# Fitting an antibody to the protein of ribonuclease P

How does an antibody grip a surface where charged and greasy side chains sit side by side? Covering a hydrophobic patch pays, but covering a neighboring charge strips away water that other polar partners must replace. Our site poses this problem across a helix, several strands and nearby loops. It belongs to the protein component of Moraxella ribonuclease P, the enzyme that trims precursor tRNAs.

The target sequence: MTNYHFGKSQRLLKPDEFRQVFDAPLKKVHGEHLLVFVQKNNTSHARLGLAITKKKLKRAVDRNYIKRITREAFRHASVEMGAVDVVLIIKKNYTKDWDMYAEIVKIFEKIKNSYPKTTPNKNLIPSENLTTNQQNNAQERTPC

The binder is an antibody Fv with a heavy chain (HC) and a light chain (LC), each numbered sequentially.

The starting design: VH: QVQLQESGPGLVKPSQTLSLTCSFSGFSLTTSSSAFGWIRQPSGKGLEWLAYIYYNGDTNYNPSLKSRLTISKDTSKNQVSLKITSVTAADTAVYFCARLKRSILAYWGQGTLVTVSS VL: DIQMTQSTSSLSASVGDRVTITCRASQRIKNSLAWYQQKPGKAVKLLIYYADDLQSGVPSRFSGSGSGTDYTLTISSLQQEDFATYFCQQNYDNAYTFGQGTKLEIK

Predicted complex (target, then binder):
């Protein structure tokens, strides 16, 4: 069953959490008006940070709208994301006829594809034979 | 305020390894998140990015130079270092370190000249 | 590799002039472009990020514009301290490539 919730544990709230993503992102994903920064985290799930400023969107209703649709899209996309922190900013203001939800969804699809949660279970064919390739991990022995 | 200072050998002979360090004040690698990069500028030419290192130790190298570059950090000394192996006259340049902020090179050092000559 | 081209290597201008410096990307970069000012012996200074956002502490006579592949830096009324070399840079991917630079000289 897919769980589409967005709780406090899925939010970046502290300034240091934002700074860790902003100052050292593994990946940037560019939309026409949005920029998203991605970094791995030490949790078991994806988290979202929103840095929407008055500089880019002067009216509170516009800022609240972007926050709402971003959280909605994240609730759906995060089910299939790995343990990454995702911070979204507005790079450029937009006209009201621009489909900002579609832009957000496209960005989150790129993140999901780059940082997927674990693959589906492969128990459908449990039988194994001796010709199956075995990984010998002895060469990974440290120290180095 | 964060300040960056490059340090290098000034003169290096061909085929040797060039080693550079970037030291920080107003900032600690042990307690703060940050990413740093190295950029160079040969005399009379443009800027060329070389490498950067993230706070978690991950690195990114300019693909045209990757085989000769190593970027590292030493949190105990509050330093980021760059090594370039097998240098030639083409590696003569001013070398800058810079701090990335939101993937932008927001703060730069003043640069250090390195000359590769016999 | 995204290449950044500044077709003009040098410009001459007088104090008070309006100056425009251009930069072209080899592909669309979605406004992911920065402008820097370089003076001899000084640290490089960030002026503009995301094509048209002014960095804190930079005078308002500096502005950026453009979209797609073509971008400009404008200085609306040139001051004595603005004579320098100006570089563009893309930050669309992780390669962070620079333009060749445009040197702005006193006429």
């Amino acid at each position: 069953m897919t769980n589409y919730h967005f709780g406090k544990s899925q939010r970046l709230l502290k300034p240091d959490e934002f700074r860790q993503v902003f100052d050292a992102p593994l990946k940037k994903v560019h939309g026409e008006h949005l920029l998203v920064f991605v970094q791995k985290n030490n949790t078991s799930h994806a988290r979202l940070g929103l840095a929407i400023t008055k500089k880019k969107l002067k009216r509170a209703v516009d800022r609240n709208y972007i926050k709402r649709i971003t959280r909605e899209a994240f609730r759906h996309a995060s089910v299939e994301m790995g343990a990454v922190d995702v911070v979204l900013i507005i790079k450029k203001n937009y006209t009201k006829d621009w489909d900002m939800y579609a832009e957000i969804v496209k960005i989150f699809e790129k993140i999901k594809n780059s940082y997927p949660k674990t693959t589906p279970n492969k128990n459908l064919i449990p039988s194994e034979n001796l010709t199956t390739n075995q990984q010998n991990n002895a060469q990974e022995r440290t120290p180095c | 305020q964060v300040q960056l200072q490059e340090s290098g050998p000034g003169l290096v002979k061909p085929s040797q390894t060039l080693s550079l360090t970037c030291s920080f004040s107003g900032f600690s690698l042990t307690t703060s998140s940050s990413a740093f990069g190295w950029i160079r500028q040969p005399s009379g030419k443009g800027l060329e990015w070389l490498a950067y290192i993230y706070y978690n130790g991950d690195t990114n190298y300019n693909p045209s130079l990757k085989s000769r570059l190593t970027i590292s950090k030493d949190t105990s000394k509050n330093q980021v270092s760059l090594k370039i192996t097998s240098v030639t006259a083409a590696d003569t340049a001013v070398y800058f370190c810079a701090r990335l902020k939101r993937s932008i090179l927001a703060y730069w050092g003043q640069g250090t000249l390195v000359t590769v000559s016999s | 590799d995204i290449q950044m081209t500044q077709s003009t290597s040098s410009l001459s201008a007088s104090v008070g002039d309006r100056v425009t410096i251009t930069c072209r990307a080899s592909q669309r970069i979605k406004n992911s472009l920065a402008w820097y000012q370089q003076k001899p012996g000084k640290a490089v200074k960030l002026l503009i990020y995301y094509a048209d956002d002014l960095q804190s502490g930079v005078p308002s006579r500096f502005s950026g514009s453009g979209s797609g592949t073509d971008y400009t830096l404008t200085i609306s009324s040139l001051q004595q301290e603005d004579f320098a070399t100006y570089f563009c840079q893309q930050n669309y991917d992780n390669a962070y490539t620079f333009g060749q630079g445009t040197k702005l000289e006193i006429k």

All structures here, and all verdicts on binding, come from computation rather than measurement. Each step makes one or two swaps in the incumbent, the best design so far, and is compared with it.

## Around the target helix and its neighboring strands

Does asparagine in place of HC Asp58, with isoleucine in place of HC Leu100, compromise predicted binding? Asp58 has no steady target contact, and Leu100 only grazes target Asp23. Yes, predicted binding is weaker, and the incumbent stays. Ile100 still grazes Asp23 and Asn58 brushes target Gln39, but the pose shifts, separating HC Tyr55 from target Ala24 and LC Tyr50 from target Lys91. That lost packing may be the cost, though neither swap can be singled out.

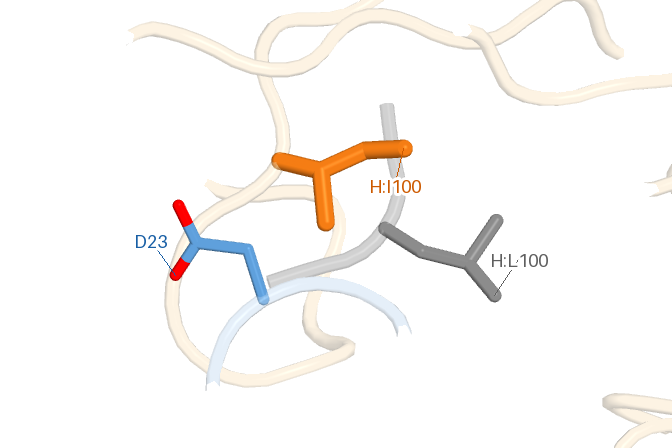
Isoleucine in place of HC Leu100 near target Asp23, with the old side chain gray, the new one orange and target residues blue, as in all close-ups. Throughout, dashed lines are the polar contacts of just the one model drawn; a bond that most other predictions lack is treated as absent in the text.

HC Lys101, in the third heavy loop, also just reaches target Asp23. Is modelled binding preserved with threonine in its place? No, it is predicted to fall sharply, and the swap is dropped. The variant has no reliable modelled pose, and so faint an original contact does not explain so large a loss.

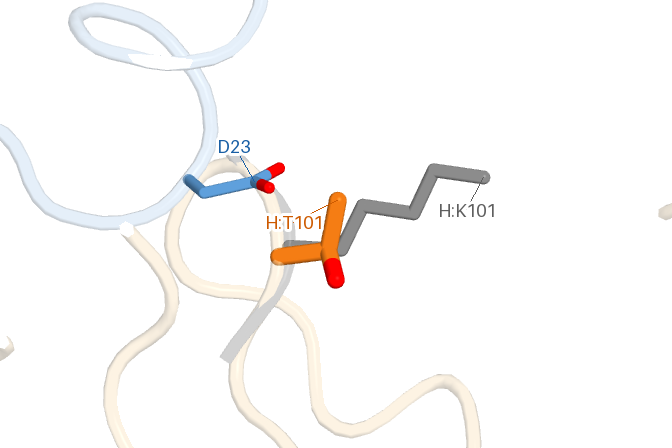
Threonine in place of HC Lys101, with target Asp23.

Should we prioritize proline in place of HC Tyr55 together with leucine in place of HC Arg102? The tyrosine rests on target Ala24, the arginine on target Phe22. No, expected binding falls. No trustworthy pose emerges. Proline removes an aromatic face and restricts the backbone, which might unsettle the second heavy loop, but the leucine could also contribute.

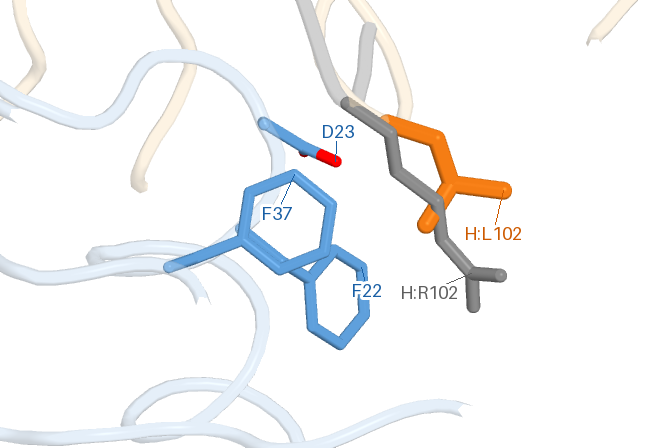
Leucine in place of HC Arg102, with target Phe22, Asp23 and Phe37.

Is binding predicted to weaken with proline in place of HC Tyr55 paired with asparagine in place of LC Tyr92? Besides the Ala24 contact, this involves target His30, which Tyr92 lies against and hydrogen bonds through its own backbone. Yes, predicted binding is weaker. The complex's geometry is uncertain, but giving up both rings plausibly costs packing. Proline has now featured in two losses, neither of which isolates it.

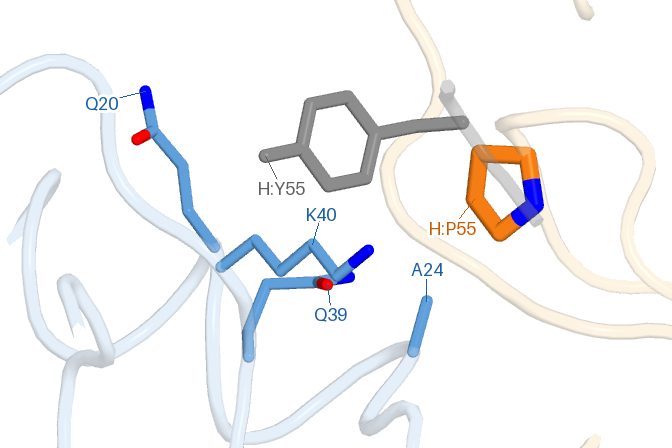
Proline in place of HC Tyr55, with target Gln20, Ala24, Gln39 and Lys40.

Does glutamate in place of HC Lys101, with glycine in place of LC Asn91, improve complementarity? Lys101 skims target Asp23, and the backbone of Asn91 hydrogen bonds to target Lys28. No, computed binding worsens. Without a dependable pose we can only infer why: glutamate may repel Asp23, and glycine may loosen the backbone that holds Lys28.

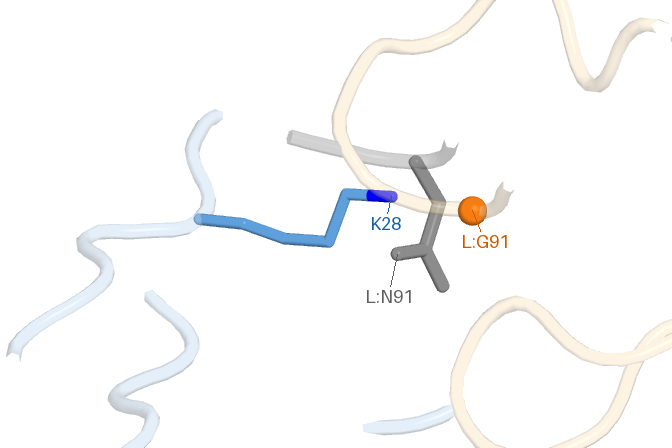
Glycine in place of LC Asn91, with target Lys28.

Is predicted binding tighter or looser with isoleucine in place of HC Ser33 and lysine in place of HC Leu100? The serine sits against target Gln20, while the leucine hardly meets target Asp23. Much looser, by prediction. The antibody cannot be placed with confidence. Isoleucine may crowd the helix, or lysine may disturb its own loop by bringing charge to a hydrophobic position.

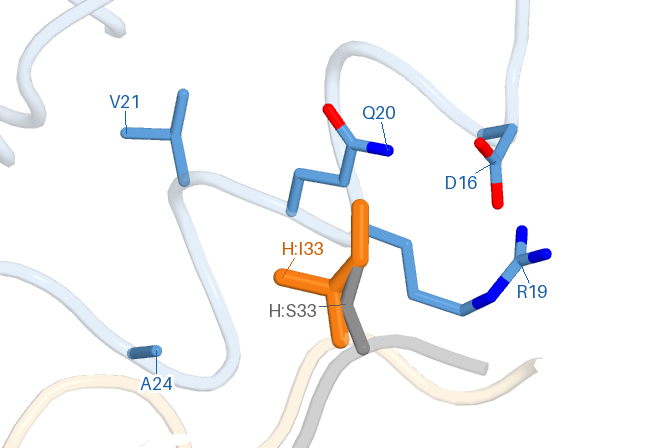
Isoleucine in place of HC Ser33, laid onto the incumbent's pose, with target Asp16, Arg19, Gln20, Val21 and Ala24.

Does asparagine alone in place of HC Ser33, the neighbor of target Gln20, compromise computed binding? Yes, and the predicted loss is severe. No convincing pose is found. Since asparagine is also polar, hydrogen bonding ability seems insufficient here, and its greater size may be the trouble.

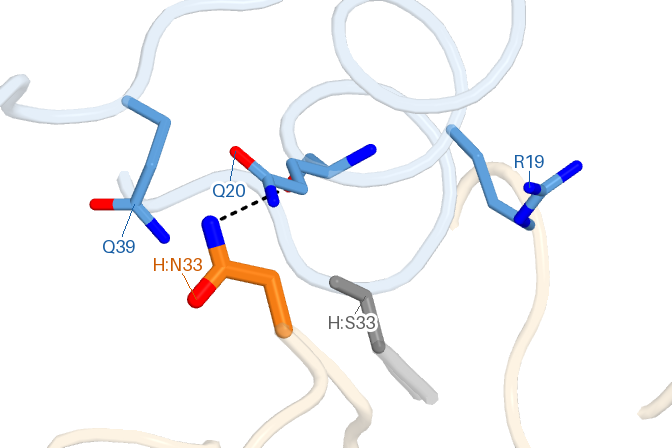
Asparagine in place of HC Ser33, with target Arg19, Gln20 and Gln39.

Is modelled binding preserved with lysine in place of LC Asn91 and threonine in place of LC Tyr92? The old residues make backbone hydrogen bonds to target Lys28 and His30 respectively. No, computed binding is greatly reduced. The pose is unresolved, but a positive charge near Lys28 and the loss of the ring against His30 are both plausible penalties.

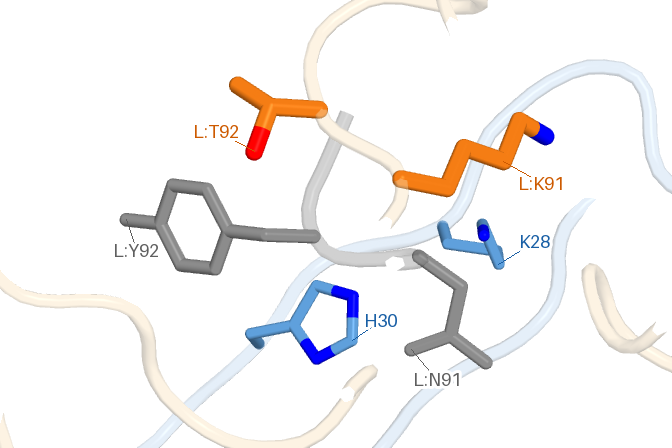
Lysine in place of LC Asn91 and threonine in place of LC Tyr92, laid onto the incumbent's pose, with target Lys28 and His30.

Should we prioritize threonine in place of HC Ser33, which keeps the hydroxyl beside target Gln20 and adds a methyl group? No, predicted binding drops steeply, and the starting design remains the incumbent. Again there is no reliable pose. Isoleucine, asparagine and threonine are all larger than serine, suggesting that this position has little room to spare.

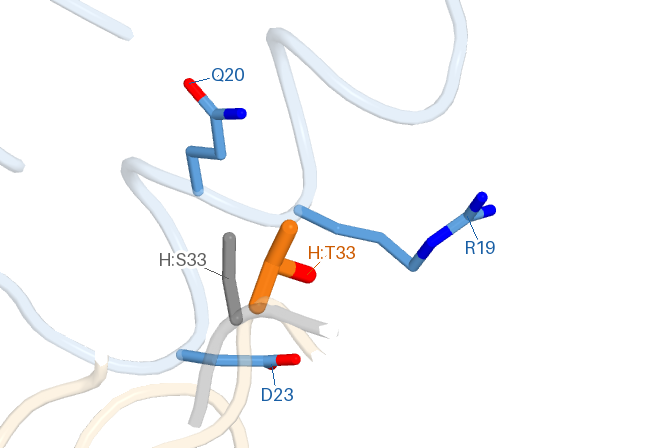
Threonine in place of HC Ser33, with target Arg19, Gln20 and Asp23.

## The second and third heavy loops

Is binding expected to weaken with aspartate in place of HC Tyr54, which leans on target Ala24? No, better binding is predicted, and this variant becomes the incumbent. Asp54 hydrogen bonds to target Gln39 and the pose shifts. HC Tyr52 now covers Ala24 as HC Tyr55 leaves it, HC Ser103 gains a hydrogen bond to the backbone of target Phe22, and LC Tyr50 loses target Ile89. The short polar side chain may let the heavy loops seat more favorably.

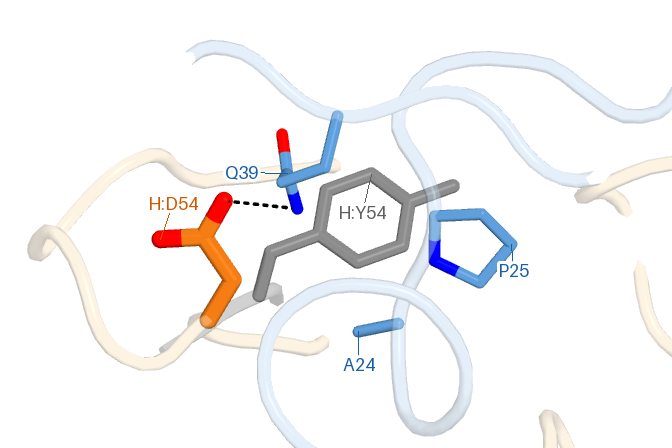
Aspartate in place of HC Tyr54, with target Ala24, Pro25 and Gln39.

Does complementarity improve with glycine in place of HC Lys101 and glutamate in place of HC Arg102? Lys101 still grazes target Asp23, while Arg102 lies on target Phe22 and bonds to Asp23 through its own backbone. No, modelled binding is far worse, and both swaps are dropped. No pose is dependable. Glycine may make the loop too flexible, and a carboxylate seems ill suited to a spot between an aromatic ring and an acid.

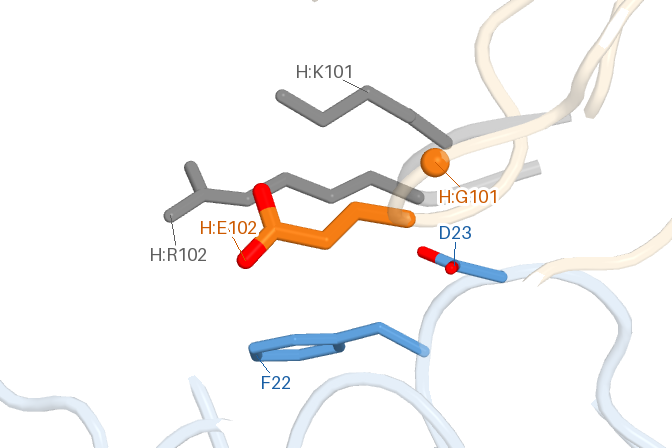
Glycine in place of HC Lys101 and glutamate in place of HC Arg102, laid onto the incumbent's pose, with target Phe22 and Asp23.

Starting from those same contacts, is computed binding tighter or looser with threonine in place of HC Lys101 and methionine in place of HC Arg102? Tighter, by prediction, and both swaps join Asp54 in the incumbent. Thr101 still only brushes target Asp23, and Met102 keeps the Phe22 packing and the backbone bond. Methionine may offer the flexible reach of arginine without burying a charge. Threonine alone fared very badly in the starting design, so its effect appears to depend on context, and this step cannot divide the credit.

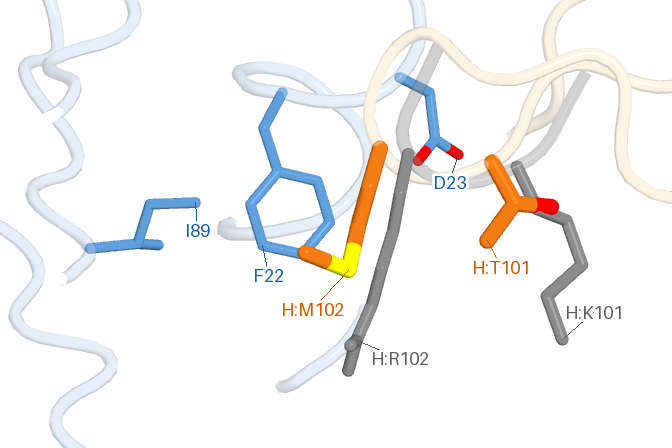
Threonine in place of HC Lys101 and methionine in place of HC Arg102, with target Phe22, Asp23 and Ile89.

## The light loops and the rim

Does glycine in place of LC Asn31, with glutamate in place of LC Ala95, compromise modelled binding? Neither old residue steadily touches the target. It doesn't; predicted binding strengthens, and both swaps are carried forward. The new residues make no steady contact either, yet the backbone of HC Ser33 gains a hydrogen bond to target Asp16, and LC Tyr50 settles against target Lys91. An indirect effect on loop shape is possible, but local contacts do not explain the gain.

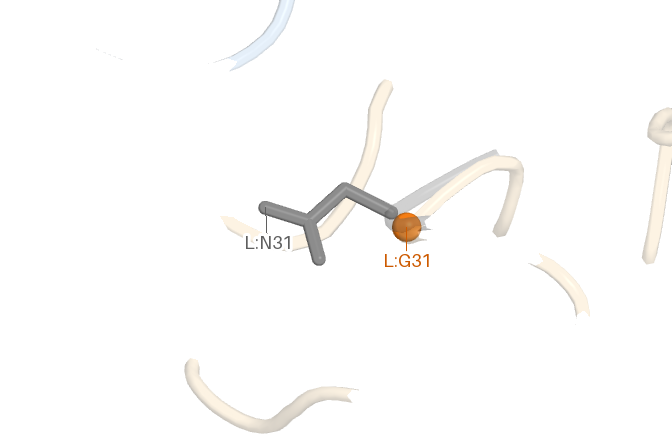
Glycine in place of LC Asn31, with no target residue close enough to draw.

Is computed binding preserved with leucine in place of HC Tyr55 and methionine in place of LC Lys30? Tyr55 now rests on target Gln20, and the backbone of Lys30 bonds to target Lys91. No, it is predicted to be much weaker, so the incumbent stands. Both contacts survive, but HC Ser33 loses its hold on target Asp16 and LC Tyr50 leaves Lys91. The contacts gained in the previous step have gone, which suggests that they mark a well seated interface.

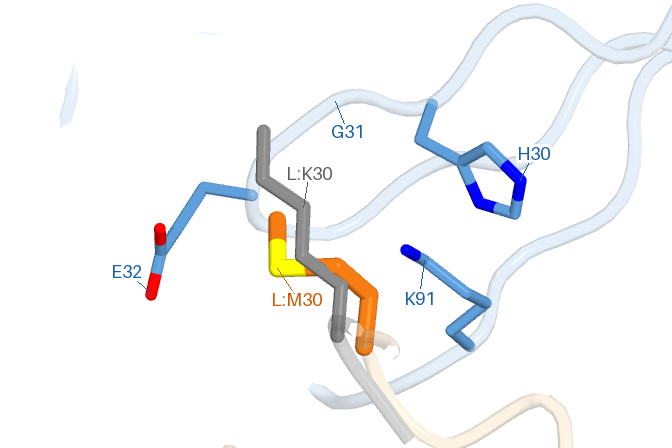
Methionine in place of LC Lys30, with target His30, Gly31, Glu32 and Lys91.

Should we prioritize aspartate in place of LC Asn94? The asparagine hydrogen bonds to target Lys28 and to the backbone of target Pro25 and Leu26. No, expected binding falls a long way. There is no reliable pose, but chemistry suggests a reason. Aspartate might attract the lysine, yet it cannot donate hydrogen bonds as an amide does, and would face any backbone carbonyls with a negative charge.

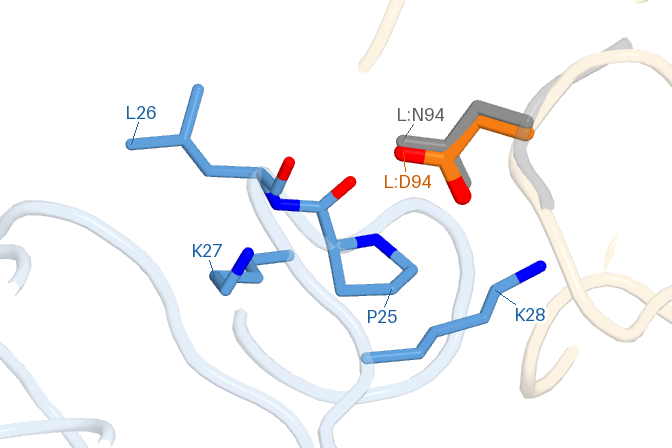
Aspartate in place of LC Asn94, laid onto the incumbent's pose, with target Pro25, Leu26, Lys27 and Lys28.

## The heavy loops beside the helix

Is binding expected to weaken with arginine in place of HC Thr101 and threonine in place of HC Ser103? Thr101 skims target Asp23, while Ser103 pairs backbone to backbone with target Phe22 and Asp23 and also bonds its hydroxyl to the Phe22 backbone. Yes, predicted binding is far weaker, and neither swap is kept. Arg101 forms a salt bridge with Asp23, and Thr103 instead meets target Pro25 and Lys28, hydrogen bonding to the latter. HC Ser33, Ala35 and Tyr52 lose their packing against target Asp16, Asp23 and Ala24 respectively. The new interactions apparently cannot repay the lost fit.

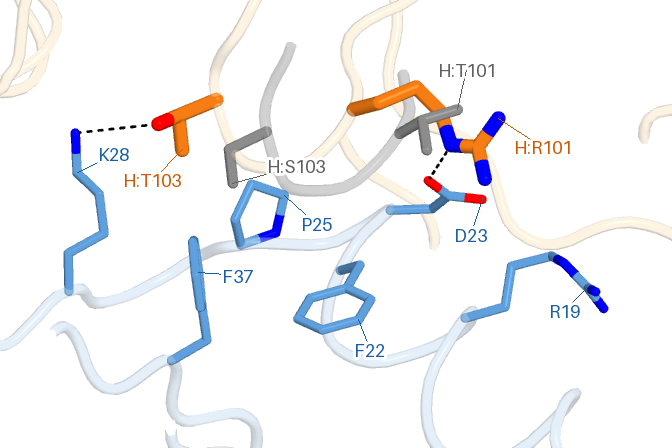
Arginine in place of HC Thr101 and threonine in place of HC Ser103, with target Arg19, Phe22, Asp23, Pro25, Lys28 and Phe37.

Does alanine in place of HC Ser34, which has no steady target contact, improve complementarity? No, computed binding is essentially unchanged, and the incumbent keeps its serine. Alanine makes no steady contact either, so the hydroxyl probably contributes little.

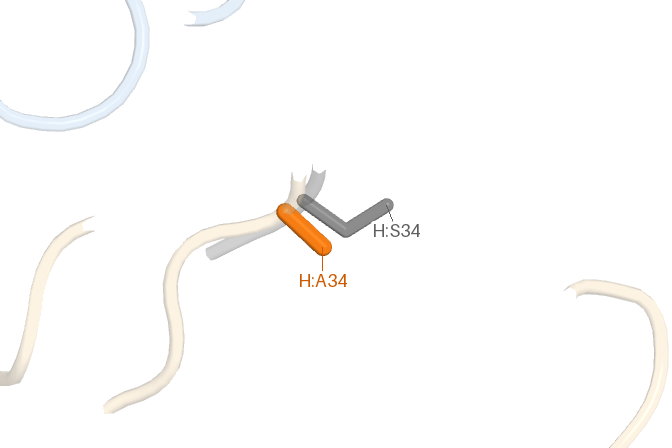
Alanine in place of HC Ser34, with no target residue close enough to draw.

## The whole interface

The best design carries HC Asp54, Thr101 and Met102 with LC Gly31 and Glu95. It is predicted to bind far better than the start, and its interface is modelled with confidence.

Its sequence: VH: QVQLQESGPGLVKPSQTLSLTCSFSGFSLTTSSSAFGWIRQPSGKGLEWLAYIDYNGDTNYNPSLKSRLTISKDTSKNQVSLKITSVTAADTAVYFCARLTMSILAYWGQGTLVTVSS VL: DIQMTQSTSSLSASVGDRVTITCRASQRIKGSLAWYQQKPGKAVKLLIYYADDLQSGVPSRFSGSGSGTDYTLTISSLQQEDFATYFCQQNYDNEYTFGQGTKLEIK

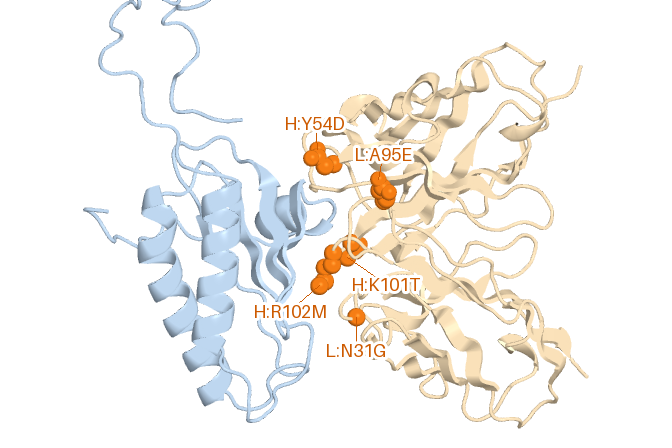
The whole final complex, with the target pale blue, the binder pale orange and the side chains that differ from the start as orange spheres.

Along the target helix, the predictions favor small polar residues: serine at HC 33 against target Asp16 and Gln20, and serine at HC 103 against the backbone of target Phe22 and Asp23. They favor methionine at HC 102, paired with threonine at 101, over target Phe22 and Ile89, with tyrosines at HC 52 and 55 covering target Ala24 and Gln20. Aspartate is preferred to tyrosine at HC 54, although its bond to target Gln39 is not a steady feature of the final model.

On the light chain, the favored design surrounds target Lys28 with hydrogen bonds from the backbones of Asn91 and Asp93 and the neutral side chains of Asn94 and Tyr96. LC Tyr92 covers target His30, LC Tyr50 covers target Leu35 and Lys91, and LC Asp52 and Asp53 supply salt bridges to the target loop bearing Lys55 and Lys56.

The predictions argue most directly against extra bulk at HC 33 and aspartate at LC 94. Paired swaps add caution about acids or glycine in the third heavy loop, and about removing the rings at HC 55 and LC 92. Above all, they favor preserving close fit and backbone hydrogen bonds over adding a charge pair at their expense.